# Nanobody design against an Actibacterium HPt domain-containing protein

Target, an HPt domain-containing protein from Actibacterium: MTGEITMMGTSGYDEKMQTAILAVRGRFVGSLAGRLEAMDRIMLQLEAGLVSDDALTHVAADAHKIRGLAKTLGFAELGELAGNVENAVNAFLAKTDAAPARAELFAMIDALLDQMDQVQSGD

Starting nanobody, numbered sequentially along the chain: QVQLVESGGGLVQPGGRLRLSCAASGFPFSRYSVQWYRQSPGTERELVAAINYNRFRTDYGDSVKGRFTISRDNAKTTVYLEMNSLKPEDTATYYCSAWNIYNEYWGRGTQVTVSS

Folding the sequences together gives this model.
Amino acid sequence: MTGEITMMGTSGYDEKMQTAILAVRGRFVGSLAGRLEAMDRIMLQLEAGLVSDDALTHVAADAHKIRGLAKTLGFAELGELAGNVENAVNAFLAKTDAAPARAELFAMIDALLDQMDQVQSGD
Amino acid sequence: QVQLVESGGGLVQPGGRLRLSCAASGFPFSRYSVQWYRQSPGTERELVAAINYNRFRTDYGDSVKGRFTISRDNAKTTVYLEMNSLKPEDTATYYCSAWNIYNEYWGRGTQVTVSS
């Protein structure tokens, strides 16, 4: 009786927490398809020579959002790729000595997009 | 040797339809994004449609969105442009281009004329 009350109270609390985490994870994965579509279109325009700092700023902003949640929600590789892209895009836009070449930057973004696609497909 | 050969152009009435093809050979086509461009005399070349190689994502110029559809068949090493609801302002030479971060290849173009 004492153990039952303690177990049910603790178990109910842990169950609510686990359910909340799964719900956030599900919403995160669900958001990747829309982000992937938007970023792919930006990349197609950049490949066609329609380069814009605003377009790359959008890529960095989405990478930042993915970076902020991905590792916590169990997508460590996705989070690492997103962090690398955010840092590289920001360095490229700021024209720092650490800035990647344009070809390298595009390869990094494409790798992030491939990982987003794998995660949203395997949902 | 690299080739991109466009076909399917011609004369069509306003409101008509055409299907352009771009047949590729001599390079690993399935690893290249493909674009359709068009150009009329005295104007700058305009991006019409694009499709990437790995996710088949598409994008279109504002003037053709909703009327044109790009697709690809990697087994046939061919990209298509289906053009519907054609207008006189769609009259141009249409070029396909294959692109990756190392190389860019171009076809010779095919003429599309939309006229009564």
């Amino acid at each position: 009786m004492t153990g039952e009350i303690t177990m049910m109270g603790t178990s109910g609390y842990d169950e609510k927490m686990q359910t909340a985490i799964l719900a956030v994870r599900g919403r995160f994965v669900g958001s990747l398809a829309g982000r992937l579509e938007a970023m792919d279109r930006i990349m197609l325009q950049l490949e066609a020579g329609l380069v814009s700092d605003d377009a790359l700023t959008h890529v960095a902003a989405d990478a930042h959002k993915i970076r902020g949640l991905a590792k916590t929600l169990g997508f460590a590789e996705l989070g690492e790729l997103a962090g690398n892209v955010e840092n590289a895009v920001n360095a490229f836009l700021a024209k720092t000595d650490a800035a990647p070449a344009r070809a390298e930057l595009f390869a990094m973004i494409d790798a992030l997009l491939d990982q987003m696609d794998q995660v949203q497909s395997g949902d | 040797q690299v080739q991109l050969v466009e076909s399917g152009g011609g004369l069509v009435q306003p409101g008509g339809r055409l299907r352009l093809s771009c047949a590729a050979s001599g390079f690993p086509f399935s690893r290249y994004s493909v674009q359709w461009y068009r150009q009329s005399p005295g104007t700058e070349r305009e991006l019409v449609a694009a499709i990437n190689y790995n996710r088949f994502r598409t994008d279109y110029g504002d003037s053709v969105k909703g009327r044109f559809t790009i697709s690809r068949d990697n087994a046939k090493t061919t990209v298509y442009l289906e053009m519907n609801s054609l207008k006189p302002e769609d009259t141009a030479t249409y070029y396909c281009s294959a692109w990756n971060i190392y190389n860019e290849y171009w076809g010779r173009g095919t003429q599309v004329t939309v006229s009564s």

All structures and binding outcomes described here were computed rather than measured.

Trial 1. With D59A, the binder's predicted affinity fell. In CDR2, D59 had rested against target R41 and hydrogen-bonded to target Q45. The variant could not be placed reliably, but losing an acid beside an arginine was a plausible cost. The starting design remained the template, the best design so far and the basis for further edits.

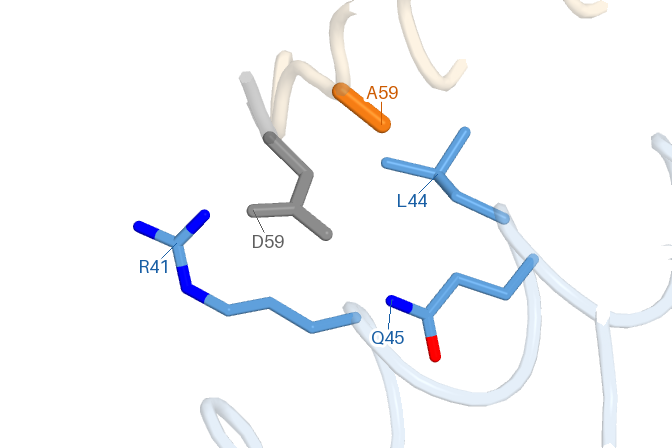
D59A near target R41, L44 and Q45, with the old side chain gray, the new one orange and target residues blue. Here and below, any dashes link polar atoms that lie close in one sampled model; only those that persist from model to model count as bonds in the text.

Trial 2. The W99L variant showed improved predicted binding and became the template. In CDR3, W99 had lain against target E47 and F106 and hydrogen-bonded to the E47 backbone. Leucine contacted target E47 and A48, while binder I101 and Y102 gained contacts with target R102 and A103, respectively. Framework L47 lost target A48. The smaller residue may have let CDR3 settle closer.

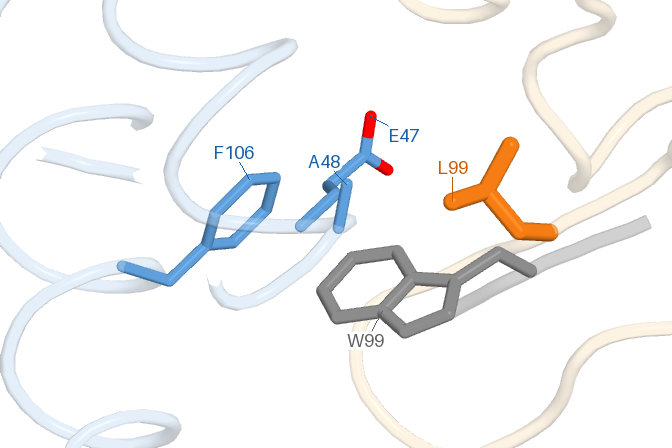
W99L with target E47, A48 and F106.

Trial 3. Introduced into the binder, S33V/R55K/R57H/L99N severely compromised predicted affinity. Binder S33 had hydrogen-bonded to target E47, and both arginines had formed salt bridges with target D40. Valine lacks the hydroxyl and histidine is mostly neutral, but without a dependable model no single edit could be blamed.

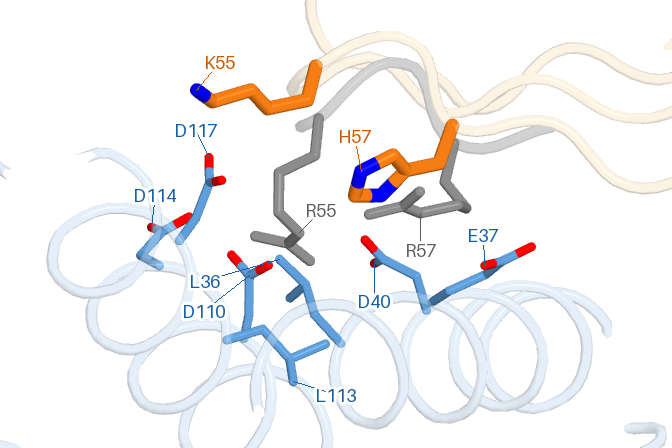
R55K/R57H overlaid on the template's pose, with target E37, D40, D110 and D114.

Trial 4. Relative to the template, A50L/N52Y/R55L/D59E sharply lowered predicted affinity and left the binding mode uncertain. Binder A50 and N52 had sat against target L44, where larger residues may not have fitted. R55L also removed the charge that had paired with target D40, D110 and D114.

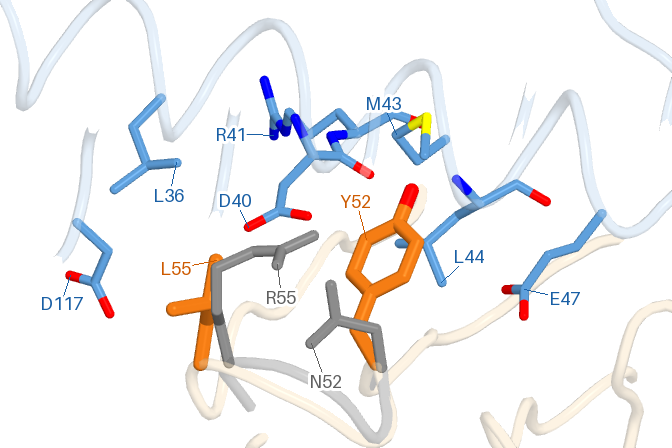
N52Y/R55L overlaid on the template's pose, with target L36, D40, L44 and D117.

Trial 5. After S33Q/N52R/R57Y/D59T, the binder was predicted to hold the target far more loosely, in no clear orientation. All the replaced residues had polar partners on the target: E47 for S33, D40 for N52 and R57, and R41 for D59. Disturbing these together probably outweighed any benefit from the new arginine.

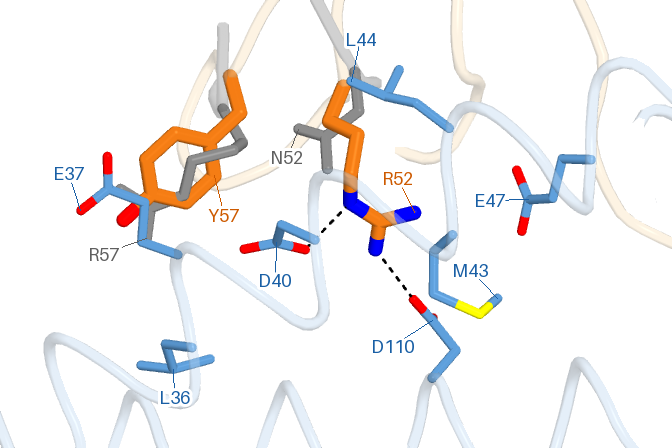
N52R/R57Y with target E37, D40 and L44.

Trial 6. With R55H/T58R/N100Q/I101R, predicted affinity fell steeply, and no reliable complex emerged. Binder T58 and N100 had only grazed the target. Likelier causes were the loss of binder R55's salt bridges and the charge replacing I101, which had lain against target R102 and hydrophobic A103 and F106.

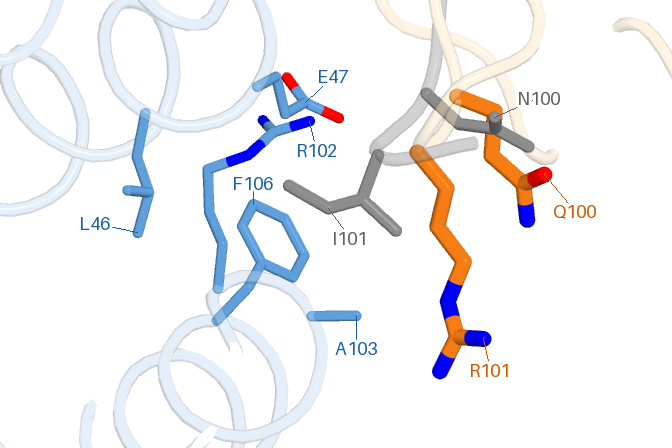
N100Q/I101R overlaid on the template's pose, with target E47, R102, A103 and F106.

Trial 7. The R57T/L99V/I101V variant showed improved predicted binding, and all three edits were carried forward. Binder T57 hydrogen-bonded to target D40 in place of a salt bridge, V99 kept target E47, and V101 lay against target F106 and A107. Binder Q35 and L47 gained contact with target A48, and L47 also reached target L50. Binder N54 and R55 lost their bonds to target D110, and D59 its salt bridge to target R41. A closer fit of the smaller side chains may have outweighed these losses.

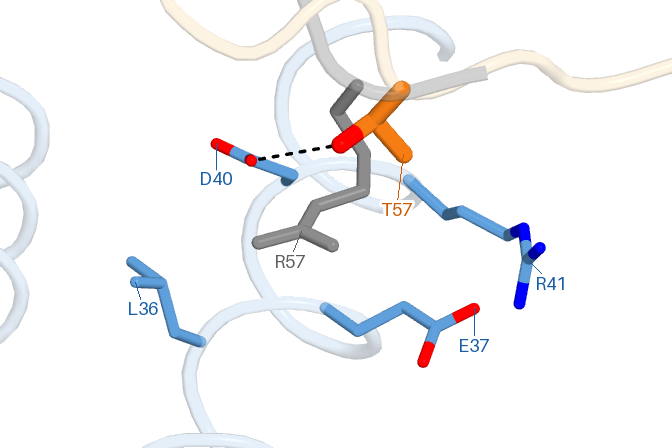
R57T with target L36, E37, D40 and R41.

Trial 8. Against the new template, Q35K/A50V/R55L/T58Q greatly lowered predicted affinity. Binder R55 had formed salt bridges with target D40, D114 and D117, which leucine cannot make. Q35K also put a charge where the binder had met nonpolar target A48. Either could have contributed, though the variant's placement was unresolved.

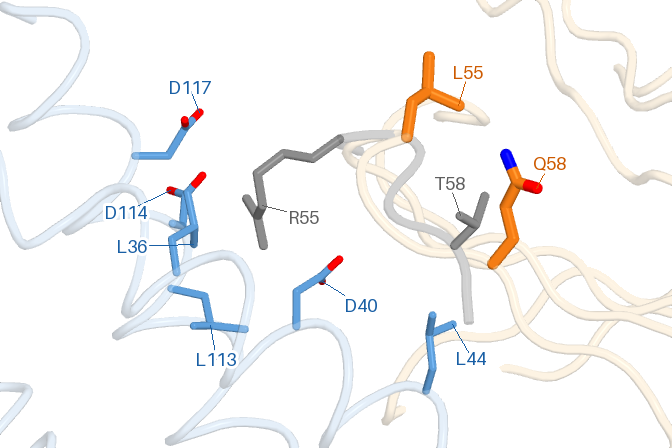
R55L/T58Q with target D40, L44, D114 and D117.

Trial 9. Introducing N52D/T57I/D59R severely compromised predicted affinity. Binder N52 and T57 had both hydrogen-bonded to target D40. No trustworthy structure resulted, but the chemistry suggested repulsion between D52 and target D40, and between R59 and target R41. Isoleucine also lacked threonine's hydroxyl.

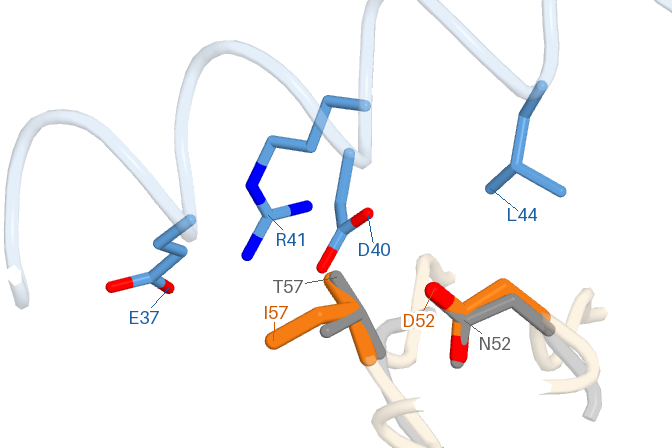
N52D/T57I with target E37, D40, R41 and L44.

Trial 10. After R55S, the binder was expected to hold on far more loosely than the template, and it could not be positioned with confidence. This edit isolated binder R55, whose long, positive side chain had touched target L36 and paired with D40, D114 and D117. Serine presumably lacked both the reach and the charge for that acidic cluster.

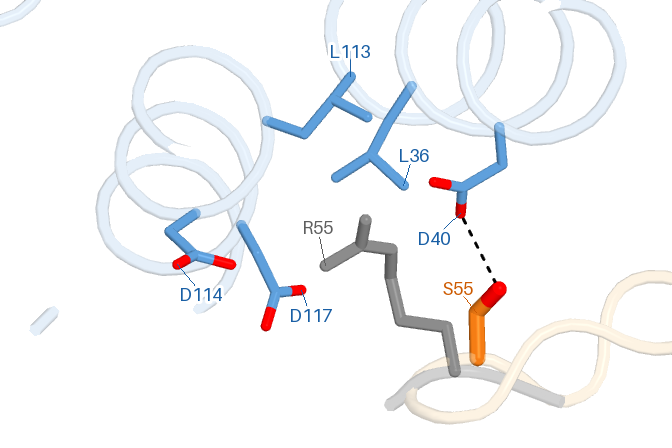
R55S with target L36, D40, D114 and D117.

Trial 11. With S33T/Q35L/A50K, predicted affinity dropped sharply. Binder S33, Q35 and A50 had met target E47, A48 and L44, respectively, along one helix. A long, charged lysine seemed ill suited to alanine's place against L44, but the uncertain model could not separate the edits.

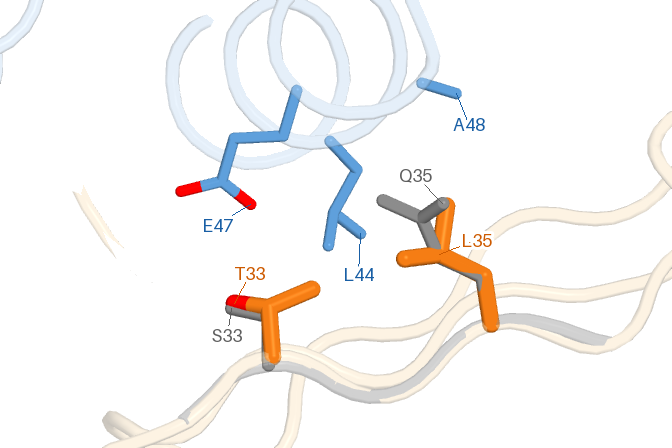
S33T/Q35L overlaid on the template's pose, with target L44, E47 and A48.

Trial 12. The R55D variant showed greatly reduced predicted binding, with no well-defined complex. An acid replaced the arginine facing target D40, D114 and D117, probably adding repulsion. Since neutral serine had also fared badly, losing the arginine may have been enough.

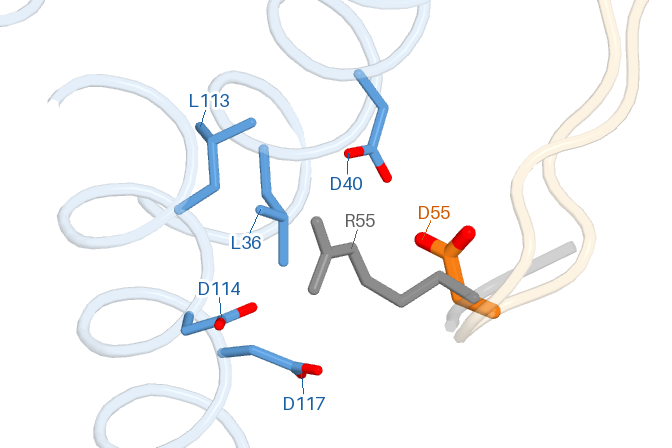
R55D overlaid on the template's pose, with target D40, D114 and D117.

Trial 13. Introduced together, N52T/R55L/T57Q/D59H gave a much lower predicted affinity. Binder N52, R55 and T57 had converged on target D40, while D59 had hydrogen-bonded to target Q45. The new contacts could not be established, and the loss of R55 may have masked the other edits' effects.

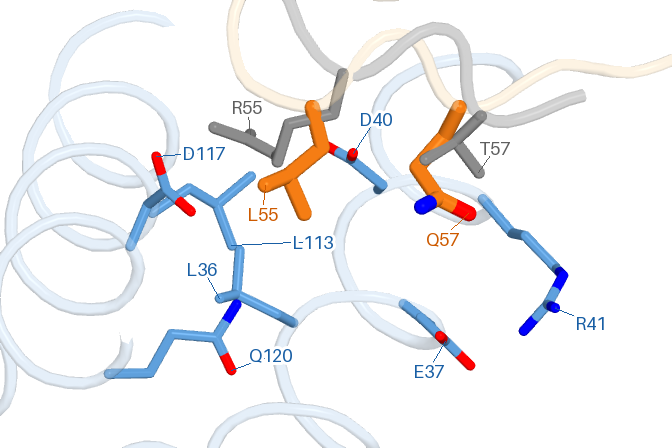
R55L/T57Q with target L36, D40, R41 and D117.

Trial 14. Compared with the template, N52K/Y53K/R55W lowered predicted affinity by a wide margin and yielded no convincing arrangement. Tryptophan offered bulk but could not reproduce binder R55's salt bridges. Nearby lysines did not compensate, suggesting that the target's aspartates needed a precisely placed charge.

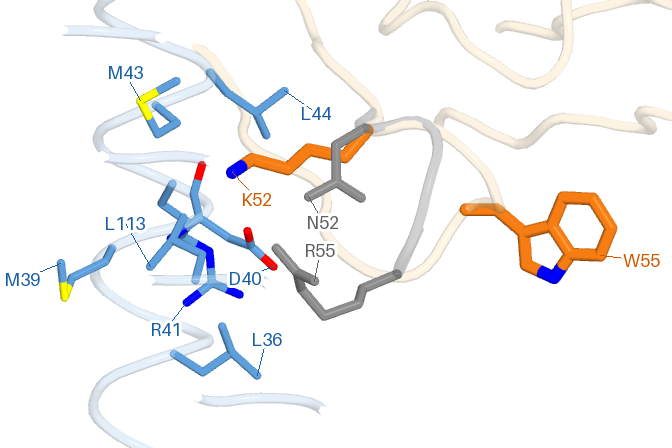
N52K/R55W overlaid on the template's pose, with target L36, D40, L44 and L113.

Trial 15. After Y53K/T58E/N103E/E104K, the binder was predicted to hold on more tightly, and it became the template. Binder Y53 had only brushed target D110, whereas K53 formed a salt bridge with it. E58 kept a backbone hydrogen bond to target R41, E103 made no lasting contact, and K104 grazed target E47 and A48. Binder T57 gained target R41, while binder L47 lost target L50. The salt bridge was the likeliest benefit, though no variant isolated it.

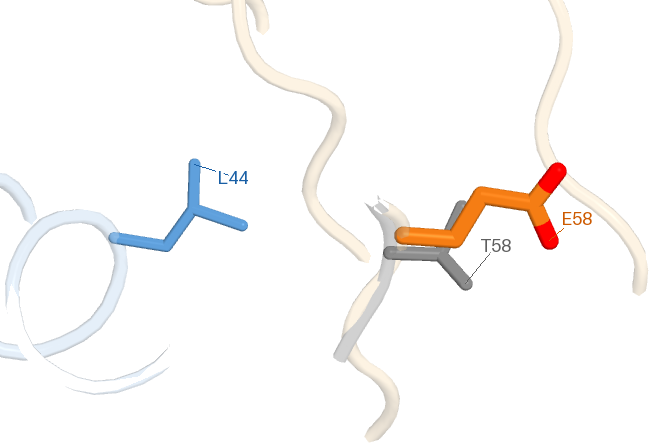
T58E with target L44.

Trial 16. With V99L, predicted affinity fell. Both residues lay against target E47, and binder Q35 even gained a hydrogen bond to the backbone of target L44, so the contacts did not explain the decline. Together with trial 2, it suggested that position 99 preferred a compact side chain.

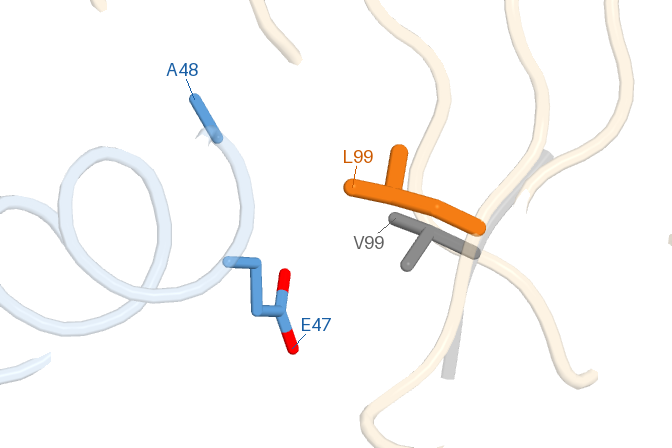
V99L with target E47 and A48.

Trial 17. The N52I/K53H/N54H variant showed reduced predicted binding. Binder I52 touched target D40, M43 and L44 but lost the hydrogen bond to D40. H53 gave up the salt bridge to target D110, while H54 kept the hydrogen bond to target D114. Extra nonpolar contact apparently did not repay the polar losses.

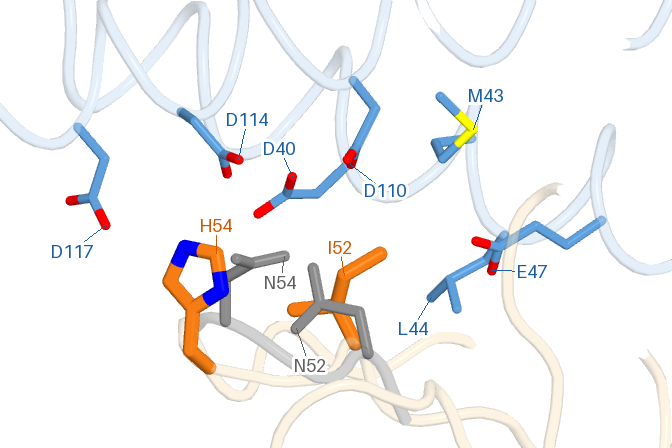
N52I/N54H with target D40, M43, L44 and D114.

Trial 18. Introduced alone, N54Y compromised predicted affinity. Binder N54 had hydrogen-bonded to target D114, whereas tyrosine merely skimmed target D110. Binder K53 gained a salt bridge to target E47, which seemingly did not make up for the lost bond.

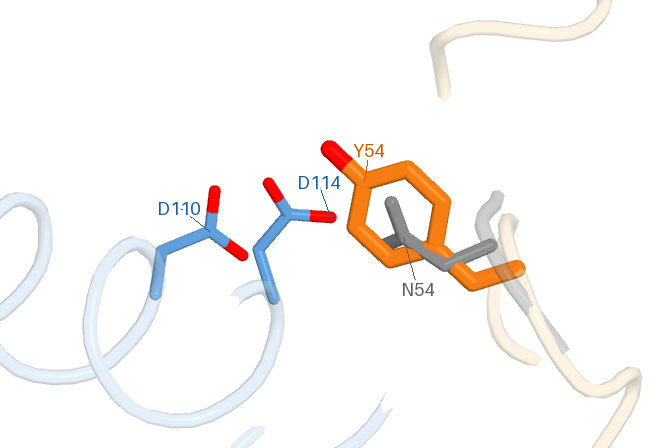
N54Y with target D110 and D114.

Trial 19. With the template as the baseline, T57Q/E58Y/D59N greatly lowered predicted affinity. Binder residues 57 to 59 had all contacted target R41, and T57 had hydrogen-bonded to target D40. The variant's geometry was uncertain, but removing two acids near R41 and lengthening residue 57 were plausible causes.

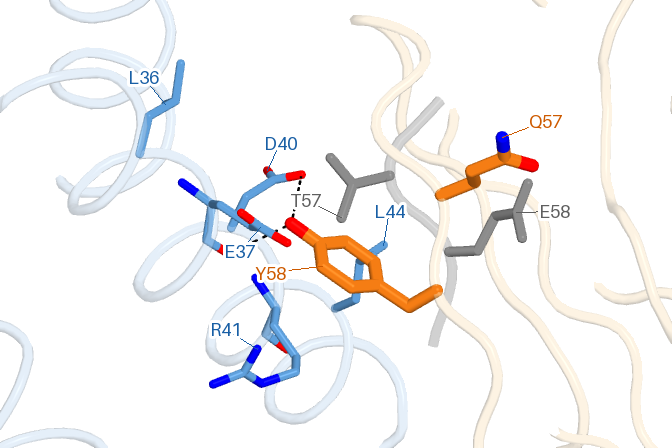
T57Q/E58Y with target E37, D40, R41 and L44.

The best design came from trial 15 and was predicted to bind far better than the start, with a confidently modelled interface. It carried Y53K/R57T/T58E/W99V/I101V/N103E/E104K.

Final sequence: QVQLVESGGGLVQPGGRLRLSCAASGFPFSRYSVQWYRQSPGTERELVAAINKNRFTEDYGDSVKGRFTISRDNAKTTVYLEMNSLKPEDTATYYCSAVNVYEKYWGRGTQVTVSS

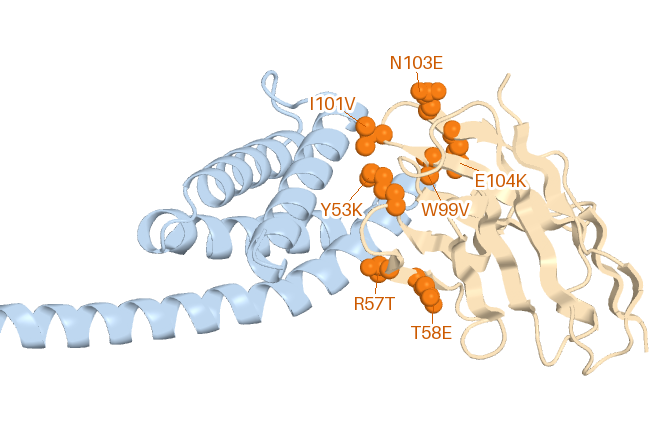
The final complex, with the target pale blue, the binder pale orange and side chains that differ from the start as orange spheres.

The predictions favored a CDR2 matched to the target's acidic helices. The clearest requirement was binder R55, reaching target D40, D114 and D117. Around it, short hydrogen-bonding residues suited binder positions 52 and 57 (to target D40) and 54 (to target D114). Lysine at 53 paired with target D110, and aspartate at 59 lay beside target R41. Binder S33 and A50 stayed small against target E47 and L44, and compact valines at 99 and 101 met target E47, F106 and A107. The predictions disfavored replacing binder R55, trimming D59 to alanine, placing tyrosine at 54 or enlarging V99. Combined edits also argued, less directly, against bulk at binder position 50 and like charges facing target D40 or R41.